The target is the Tetratrico peptide repeat group 5 domain-containing protein from Verrucomicrobiota, or possibly one domain of it.

Target sequence: MTDTSETPAWKEELDIIVGARHGGQIDHVLDLLKKFDERFPKVAEINYQIAWTCDVLGKEAEALPYYEKAVALGLSENELAGALIGLGSTLRSLGHYDRAIKVLRSALAQFPDNREFEVFLAMALHGAGQNTEAMKLLLTTIADTTEDPGLTTYQRAIRFHASKL

Starting minibinder sequence: QRRRRSRRDRREARRLRAEFYRLIAQLLQSDPDDRRALFERFQRFRRRNGSRMDLSPAERALFALVLRYFQRQLQ

Here is the predicted structure of the unmutated complex.
């Protein structure tokens, strides 16, 4: 098999831009990413990095269309789970609770081993006023995933009481 | 131990890292006509200041990538 897995030049340049976030000038890096997107407008990962950088800067309204475009363009599985967390969390922060719930439920079905989706889904459910469902989900997640000796002792009781909410 | 030369040295390392990232940004935004000169400036900066920048492993990996990428760009 020939070396057809060589990293493309755009990916290497993107990694340099993303790495530059370590320098602490996050606004400047966002500008670099946006200029890079103009050069390569159909690359999902660039849109994902813009969205993430907007989130770091607290610019959730700006992040949202970039998350949506990244998902629509198609991300690898390695990136997609993170992008769906970001999209769901951004939607919740902006008050779009029904959309956040829809995205996060679909993401959990697609990535059932990624239990973090349950936590973000519970937060969206709480935002929507569905507090009983949020509580049931979090209690079940805690009971299923805990390694704390005290919580483990009450694991069955926690699941039982969650089912009765 | 002691205080390694200490608060002043940490401030200088931080200043040098900031300049390092500024040069990377300049390279990324460079026109082809300017790129070779900017890359040579970046390499000289690295040679003069590398040991004093106190780079993390991730920053050293980034540095290596910048060198490889722009060396390929310039032949």
């Amino acid at each position: 098999m020939t070396d057809t897995s060589e990293t493309p030049a755009w990916k290497e340049e993107l990694d340099i831009i993303v790495g530059a976030r370590h320098g602490g000038q996050i606004d400047h890096v966002l500008d670099l990413l946006k200029k890079f997107d103009e050069r390569f407008p159909k690359v999902a990962e660039i849109n994902y990095q813009i969205a993430w950088t907007c989130d770091v800067l607290g610019k959730e309204a700006e992040a949202l269309p970039y998350y949506e475009k990244a998902v629509a363009l198609g991300l690898s599985e390695n990136e997609l789970a993170g992008a769906l967390i970001g999209l769901g969390s951004t939607l919740r922060s902006l008050g779009h609770y029904d959309r956040a719930i829809k995205v996060l439920r679909s993401a959990l079905a697609q990535f059932p081993d990624n239990r973090e989706f349950e936590v973000f889904l519970a937060m969206a459910l709480h935002g929507a006023g569905q507090n009983t469902e949020a509580m049931k989900l979090l209690l079940t997640t805690i009971a299923d995933t805990t390694e704390d000796p005290g919580l483990t002792t009450y694991q069955r009781a926690i699941r039982f009481h969650a089912s009765k909410l | 131990q002691r205080r390694r030369r200490s608060r002043r040295d940490r401030r200088e390392a931080r200043r040098l890292r900031a300049e390092f990232y500024r040069l990377i940004a300049q390279l990324l935004q460079s026109d082809p006509d300017d790129r070779r000169a900017l890359f040579e400036r970046f390499q000289r900066f690295r040679r003069r200041n590398g040991s004093r920048m106190d780079l993390s492993p991730a920053e050293r990996a980034l540095f290596a990538l910048v060198l490889r990428y722009f060396q390929r760009q310039l032949q």

All structures here are computed, and every statement about binding rests on a prediction of the interface rather than a measurement.

The first mutant is Leu65Ile + Val66Thr, in the binder's third helix. Leu65 lies against target Glu12, Asp15 and Ile16, and Val66 against Ile16. Predicted affinity falls, so the starting design remains the parent sequence. Both new residues still reach Ile16, and binder Tyr21 picks up target Gly19, but Ile65 loses Glu12 and Asp15. Isoleucine branches closer to the backbone, which may limit its reach, and threonine brings a hydroxyl to a nonpolar contact.

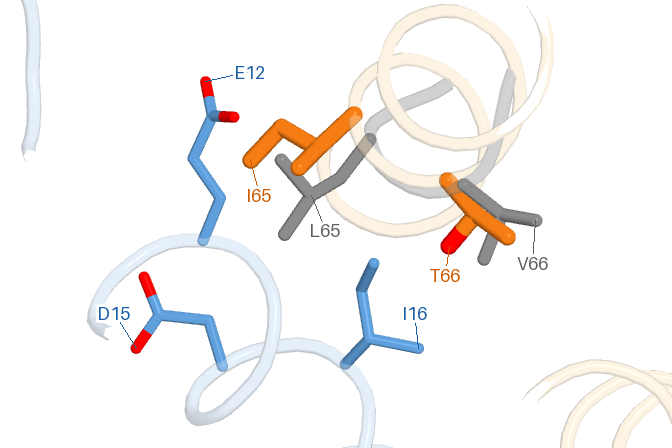
Leu65Ile + Val66Thr by target Glu12, Asp15 and Ile16, with old side chains gray, new ones orange and target residues blue. Dashes in these pictures mark polar contacts in a single prediction; a bond that most other predictions lack is treated as absent in the text.

Leu65Tyr + Arg68Lys replaces the same leucine, along with an arginine that has no stable partner on the target. Predicted affinity falls sharply, and the binder can no longer be placed with confidence. Since the other substitution is conservative, I suspect that tyrosine fits poorly where leucine lay along the target helix.

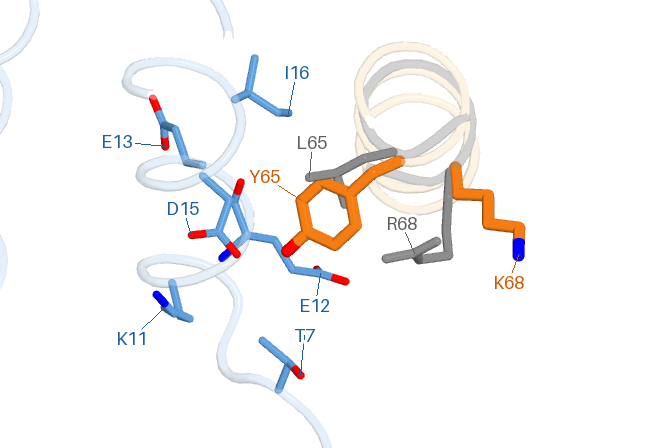
Leu65Tyr + Arg68Lys laid onto the parent's pose, near target Lys11, Glu12, Asp15 and Ile16.

In Ala58His + Arg72Leu, both on the third helix, the alanine makes no lasting contact and the arginine forms a salt bridge with target Glu12. The result is a large fall in predicted affinity, with no reliable model of the complex. Leucine cannot pair with a carboxylate, so the lost salt bridge is a plausible cause, though His58 may contribute.

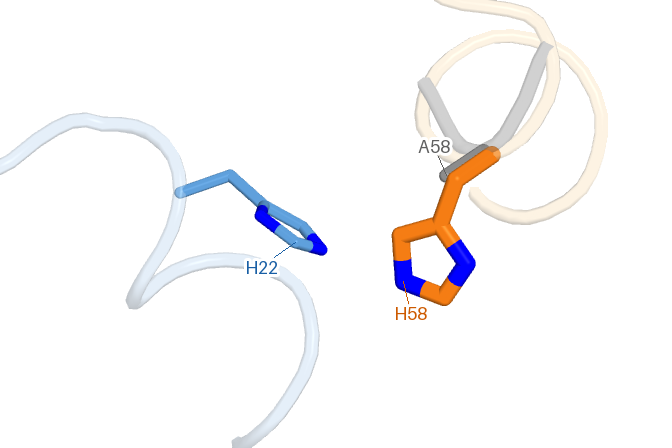
Ala58His beside target His22, superimposed on the parent's pose.

Val66Phe + Arg68His + Arg72His changes the valine on target Ile16, the unengaged Arg68 and the arginine paired with target Glu12. Predicted affinity falls a long way, and the binding mode becomes uncertain. Histidine is shorter than arginine and mostly neutral, so it probably offers the glutamate little, while phenylalanine may crowd Ile16.

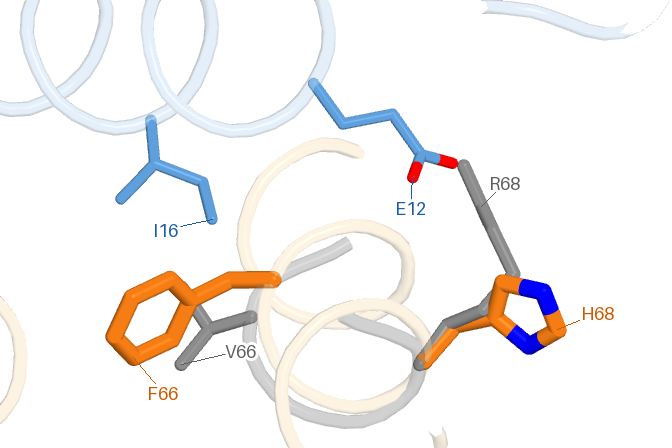
Val66Phe + Arg68His on the parent's pose, with target Glu12 and Ile16.

Tyr21Ser + Val66Tyr + Arg72His involves the first helix too, where Tyr21 rests on target Ala20, His22 and Gly23. Val66 and Arg72 meet target Ile16 and Glu12, respectively. Here predicted affinity falls steeply, leaving no trustworthy arrangement to inspect. Small residues such as alanine and glycine expose a surface that a ring can cover and serine cannot, but any of these substitutions could be responsible.

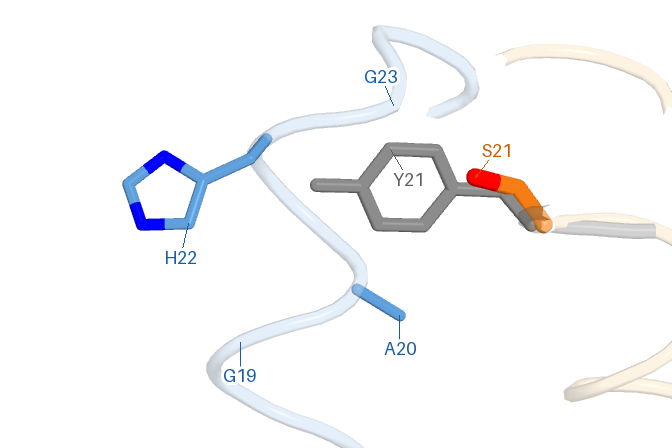
Tyr21Ser placed on the parent's pose, opposite target Gly19, Ala20, His22 and Gly23.

Next comes Ile24Leu + Arg68Pro. Ile24, in the first helix, only grazes target Ile16, and Arg68 holds no steady contact. Predicted affinity falls heavily, and the model finds no convincing placement. Proline lacks a backbone amide hydrogen and tends to bend helices, so it could disturb the neighboring binder residues 65, 66, 69 and 72, all of which face the target.

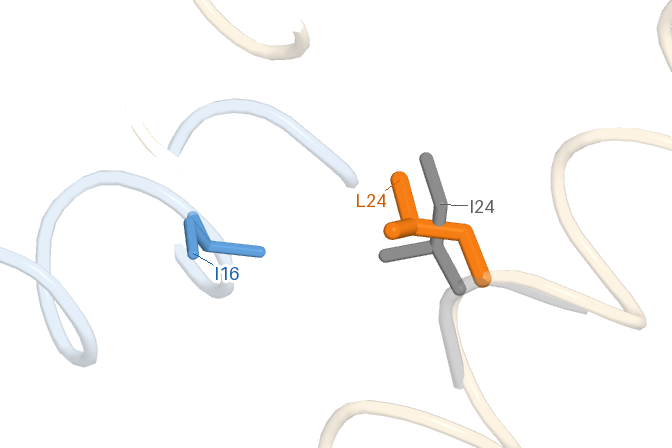
Ile24Leu and target Ile16, shown in the parent's pose.

Gln26Met + Tyr69Phe pairs a first-helix glutamine that has no consistent contact with a third-helix tyrosine that lies on target Glu12, Glu13 and Ile16 and hydrogen-bonds to Glu13. Predicted affinity rises, and this mutant becomes the parent sequence. Phe69 gives up the hydrogen bond but keeps the packing and adds target Ala9, while Met26 stays unengaged. The ring may settle better without a hydroxyl to accommodate, although an indirect effect of the methionine cannot be excluded.

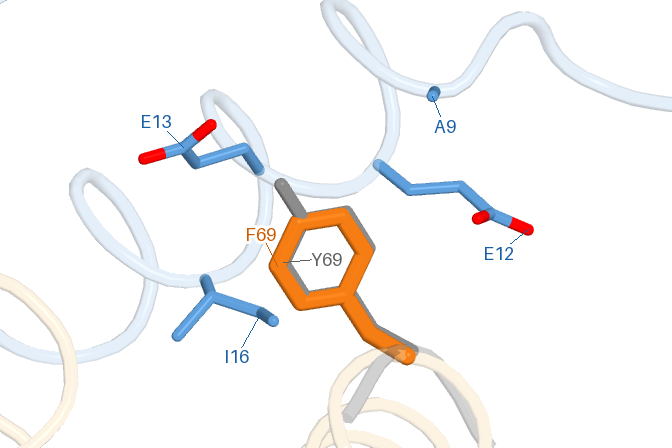
Tyr69Phe among target Ala9, Glu12, Glu13 and Ile16.

With Gln29Phe + Leu65Val, the residues replaced are a first-helix glutamine against target Leu32 and the leucine spanning target Glu12, Asp15 and Ile16. There is a marked fall in predicted affinity, and the docking is unresolved. Valine is shorter than leucine and, like isoleucine, branches early, so it may leave a gap. The ring at binder position 29 could carry its own cost.

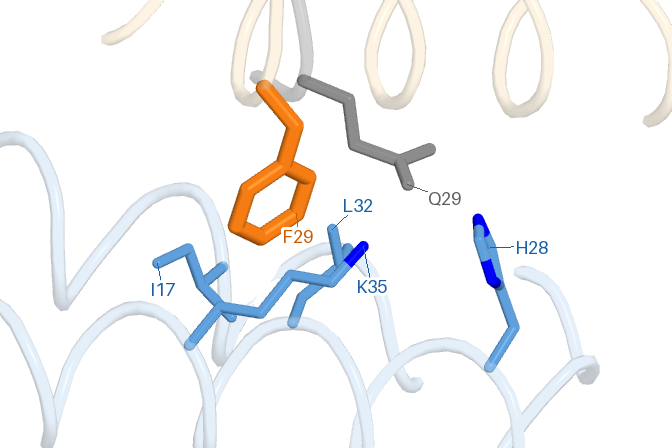
Gln29Phe overlaid on the parent's pose, near target Ile17, His28, Leu32 and Lys35.

Arg17Leu + Ile24Val + Ala25Tyr is confined to the first helix. Arg17 has no regular partner, Ile24 brushes target Ile16, and Ala25 just reaches target His28 and Leu32. Predicted affinity is essentially unchanged, and the parent sequence is kept. Tyr25 now leans on His28, Val24 still skims Ile16, and Leu17 makes no stable contact. There seems to be room for a larger residue at binder position 25, though the added packing brings no net gain in this combination.

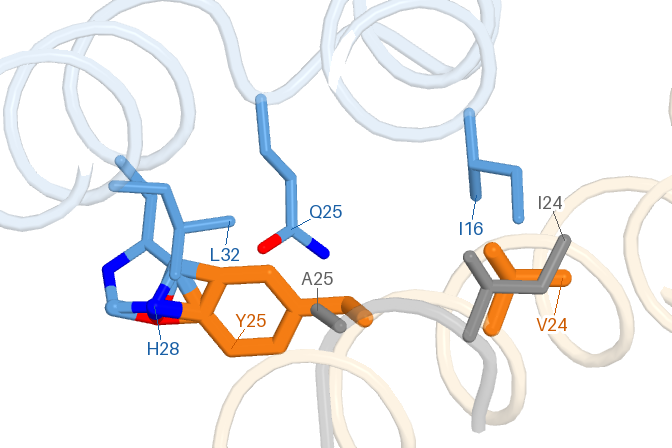
Ala25Tyr + Ile24Val with target Ile16, Gln25, His28 and Leu32.

In Gln29Glu + Arg60Glu + Gln71Gly, only Gln29 starts with a steady contact, on target Leu32; the other two sit in the third helix. This time predicted affinity rises, and all three substitutions pass into the parent sequence. Glu29 stays on Leu32 and gains a hydrogen bond to target His28, while Glu60 and Gly71 remain out of contact. A carboxylate is a good acceptor for a histidine NH, making this bond the most visible explanation, though its effect is not isolated.

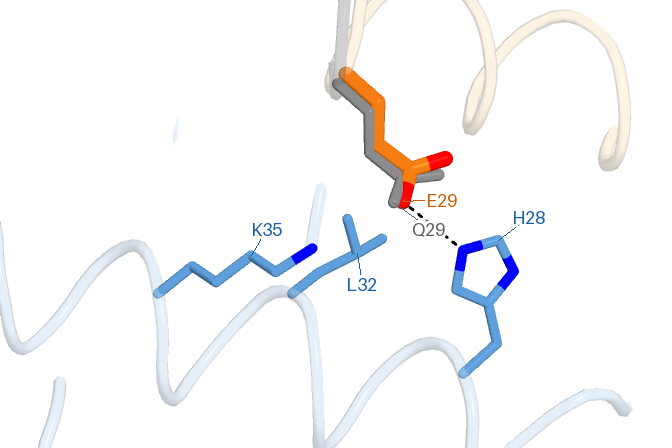
Gln29Glu next to target His28, Leu32 and Lys35.

Leu28Ile + Glu29Tyr + Phe69Tyr alters the first-helix leucine on target Ile16 and Ile17, the glutamate bonded to target His28, and the phenylalanine now resting on target Ala9, Glu13 and Ile16. Predicted affinity falls substantially. Ile28 keeps both isoleucines and adds target Leu32, and Tyr29 lies against His28 and Leu32 without the hydrogen bond. Tyr69 regains Glu12 and its bond to Glu13 but leaves Ala9. Undoing features of both earlier gains probably matters, and the added contacts evidently do not compensate.

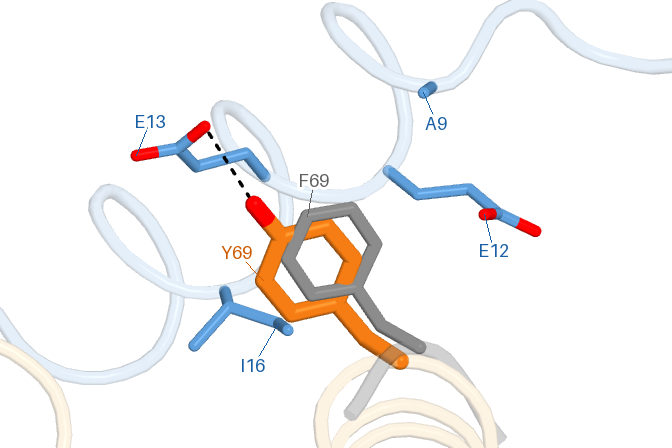
Phe69Tyr against target Ala9, Glu12, Glu13 and Ile16.

Ile24Arg + Glu29Arg replaces the isoleucine at the fringe of target Ile16 and the glutamate that meets target His28 and Leu32. A steep fall in predicted affinity follows, with no well-defined complex. Arginine cannot accept a hydrogen bond from His28 as glutamate can, and Arg24 would bring a long, charged side chain close to a hydrophobic patch.

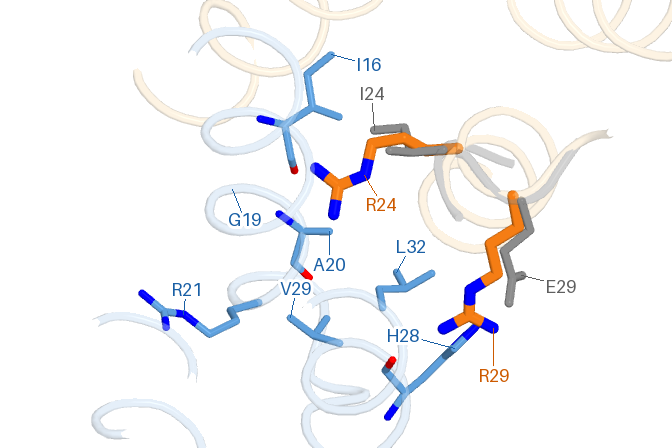
Glu29Arg + Ile24Arg set on the parent's pose, with target Ile16, Ala20, Arg21, His28 and Leu32.

Glu29His + Leu62Ile takes that same glutamate from target His28 and Leu32 and changes a third-helix leucine lying on target Ile16 and Gly19. Predicted affinity falls far below the parent's, and the binder's position is uncertain. Histidine may not reproduce the carboxylate's hydrogen bond, and isoleucine's early branch may fit badly against the flat surface at Gly19.

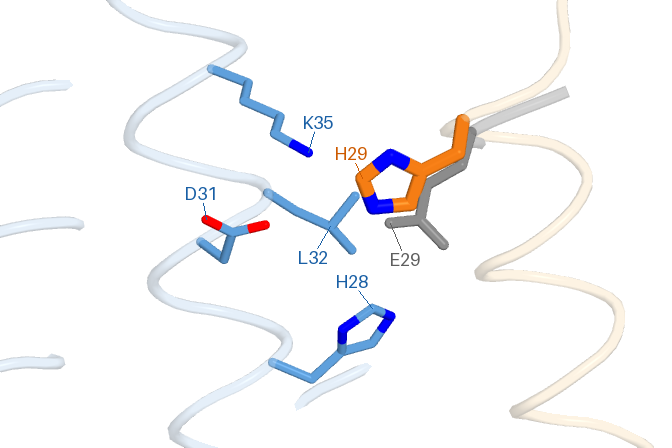
Glu29His near target His28, Asp31, Leu32 and Lys35.

Leu28Glu + Phe69Met + Arg72Tyr acts on the leucine over target Ile16 and Ile17, the ring over target Ala9, Glu13 and Ile16, and the salt bridge to target Glu12. Predicted affinity falls severely, and no dependable pose emerges. Burying a carboxylate against isoleucines should be costly, and the mutant also gives up a flat packing surface and an ion pair.

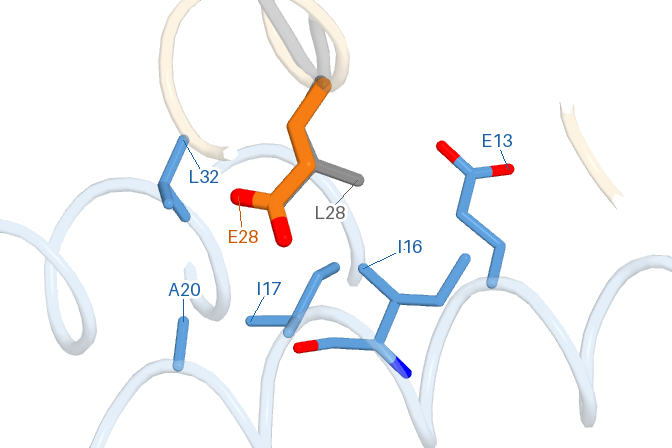
Leu28Glu transferred to the parent's pose, among target Glu13, Ile16, Ile17, Ala20 and Leu32.

For Ile24Leu + Leu62Tyr, the original contacts are Ile24's light touch on target Ile16 and Leu62's packing on target Ile16 and Gly19. Predicted affinity falls. Tyr62 keeps that packing and hydrogen-bonds to the backbone of target Ile16 and Ala20, Leu24 meets Ala20, and binder Phe69 gains target Glu12. However, binder Tyr21 loses Ala20, Leu28 loses Ile17 and Leu65 loses Asp15. The larger ring may win its hydrogen bonds by nudging the surrounding side chains off the target.

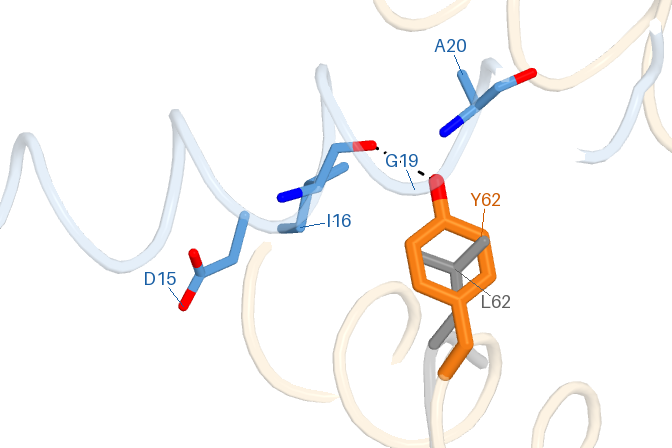
Leu62Tyr beside target Asp15, Ile16, Gly19 and Ala20.

Val66Trp + Arg72His returns to the valine on target Ile16 and the arginine paired with target Glu12. Predicted affinity falls greatly, and the complex cannot be modelled with confidence. Tryptophan may be too bulky here, but every aromatic residue tried at binder position 66 comes with Arg72His, so crowding cannot be separated from the loss of arginine.

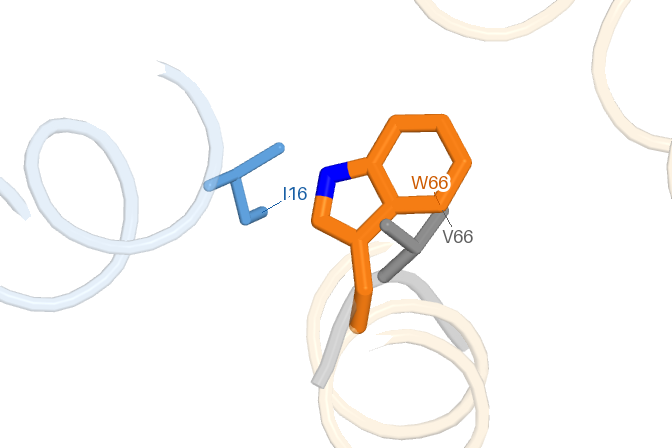
Val66Trp by target Ile16, laid onto the parent's pose.

Ala25Leu + Ala58Arg enlarges two alanines, the first only just touching target His28 and the second without a lasting contact. Predicted affinity rises, and the mutant takes over as the parent sequence. Leu25 fits against target Gln25 and His28, and Arg58 lies on target His22. Both appear to extend the edge of the interface while preserving its center. Since tyrosine at 25 and histidine at 58 came in mutants that gained nothing, shape and flexibility may matter as well as size.

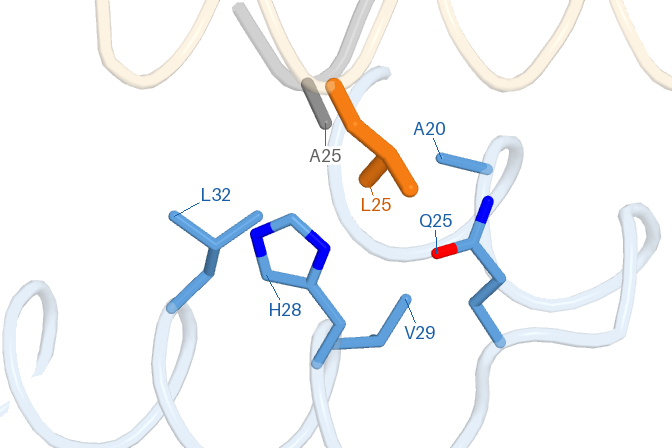
Ala25Leu with target Ala20, Gln25, His28, Val29 and Leu32.

That mutant is the best of the run, with a confidently modelled interface and a predicted affinity far above the starting design's. It carries Ala25Leu + Gln26Met + Gln29Glu + Ala58Arg + Arg60Glu + Tyr69Phe + Gln71Gly.

Final sequence: QRRRRSRRDRREARRLRAEFYRLILMLLESDPDDRRALFERFQRFRRRNGSRMDLSPREEALFALVLRFFGRQLQ

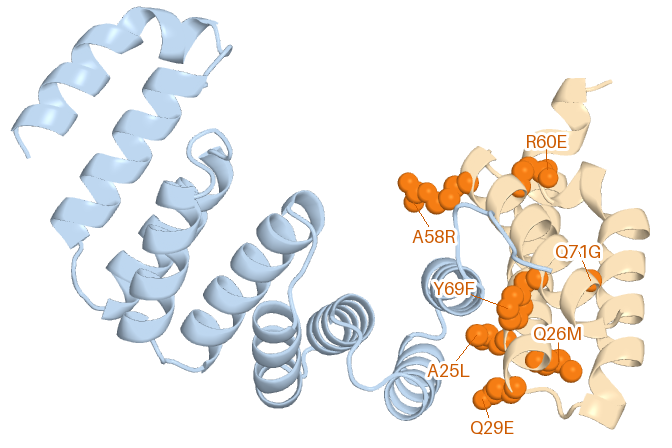
The whole final complex, with the target pale blue, the binder pale orange and side chains that differ from the start as orange spheres.

The predictions favor a close hydrophobic fit around target Ile16, supplied by binder Leu28, Leu62, Leu65, Val66 and Phe69, with Leu28 also reaching target Ile17 and Leu32. They favor leucine at 28, 62 and 65, a small nonpolar residue at 66, and phenylalanine over tyrosine at 69. Binder Tyr21 covers target Ala20, His22 and Gly23, while Leu25 and Arg58 add packing at the rim.

Polar contacts flank this core. Target Glu12 appears to want arginine at binder position 72, and in the final model binder Arg68 forms a salt bridge with it too. Target His28 is best served, among the residues tried, by glutamate at binder position 29, despite the like charge of target Asp31 nearby.

Because every mutant combines substitutions, these preferences remain inferences. Taken together, the predictions argue against swapping the core leucines for early-branching residues, putting large rings at 62, 65 or 66, placing charge against the target's isoleucines, introducing proline into the third helix, or giving up Glu29 or Arg72.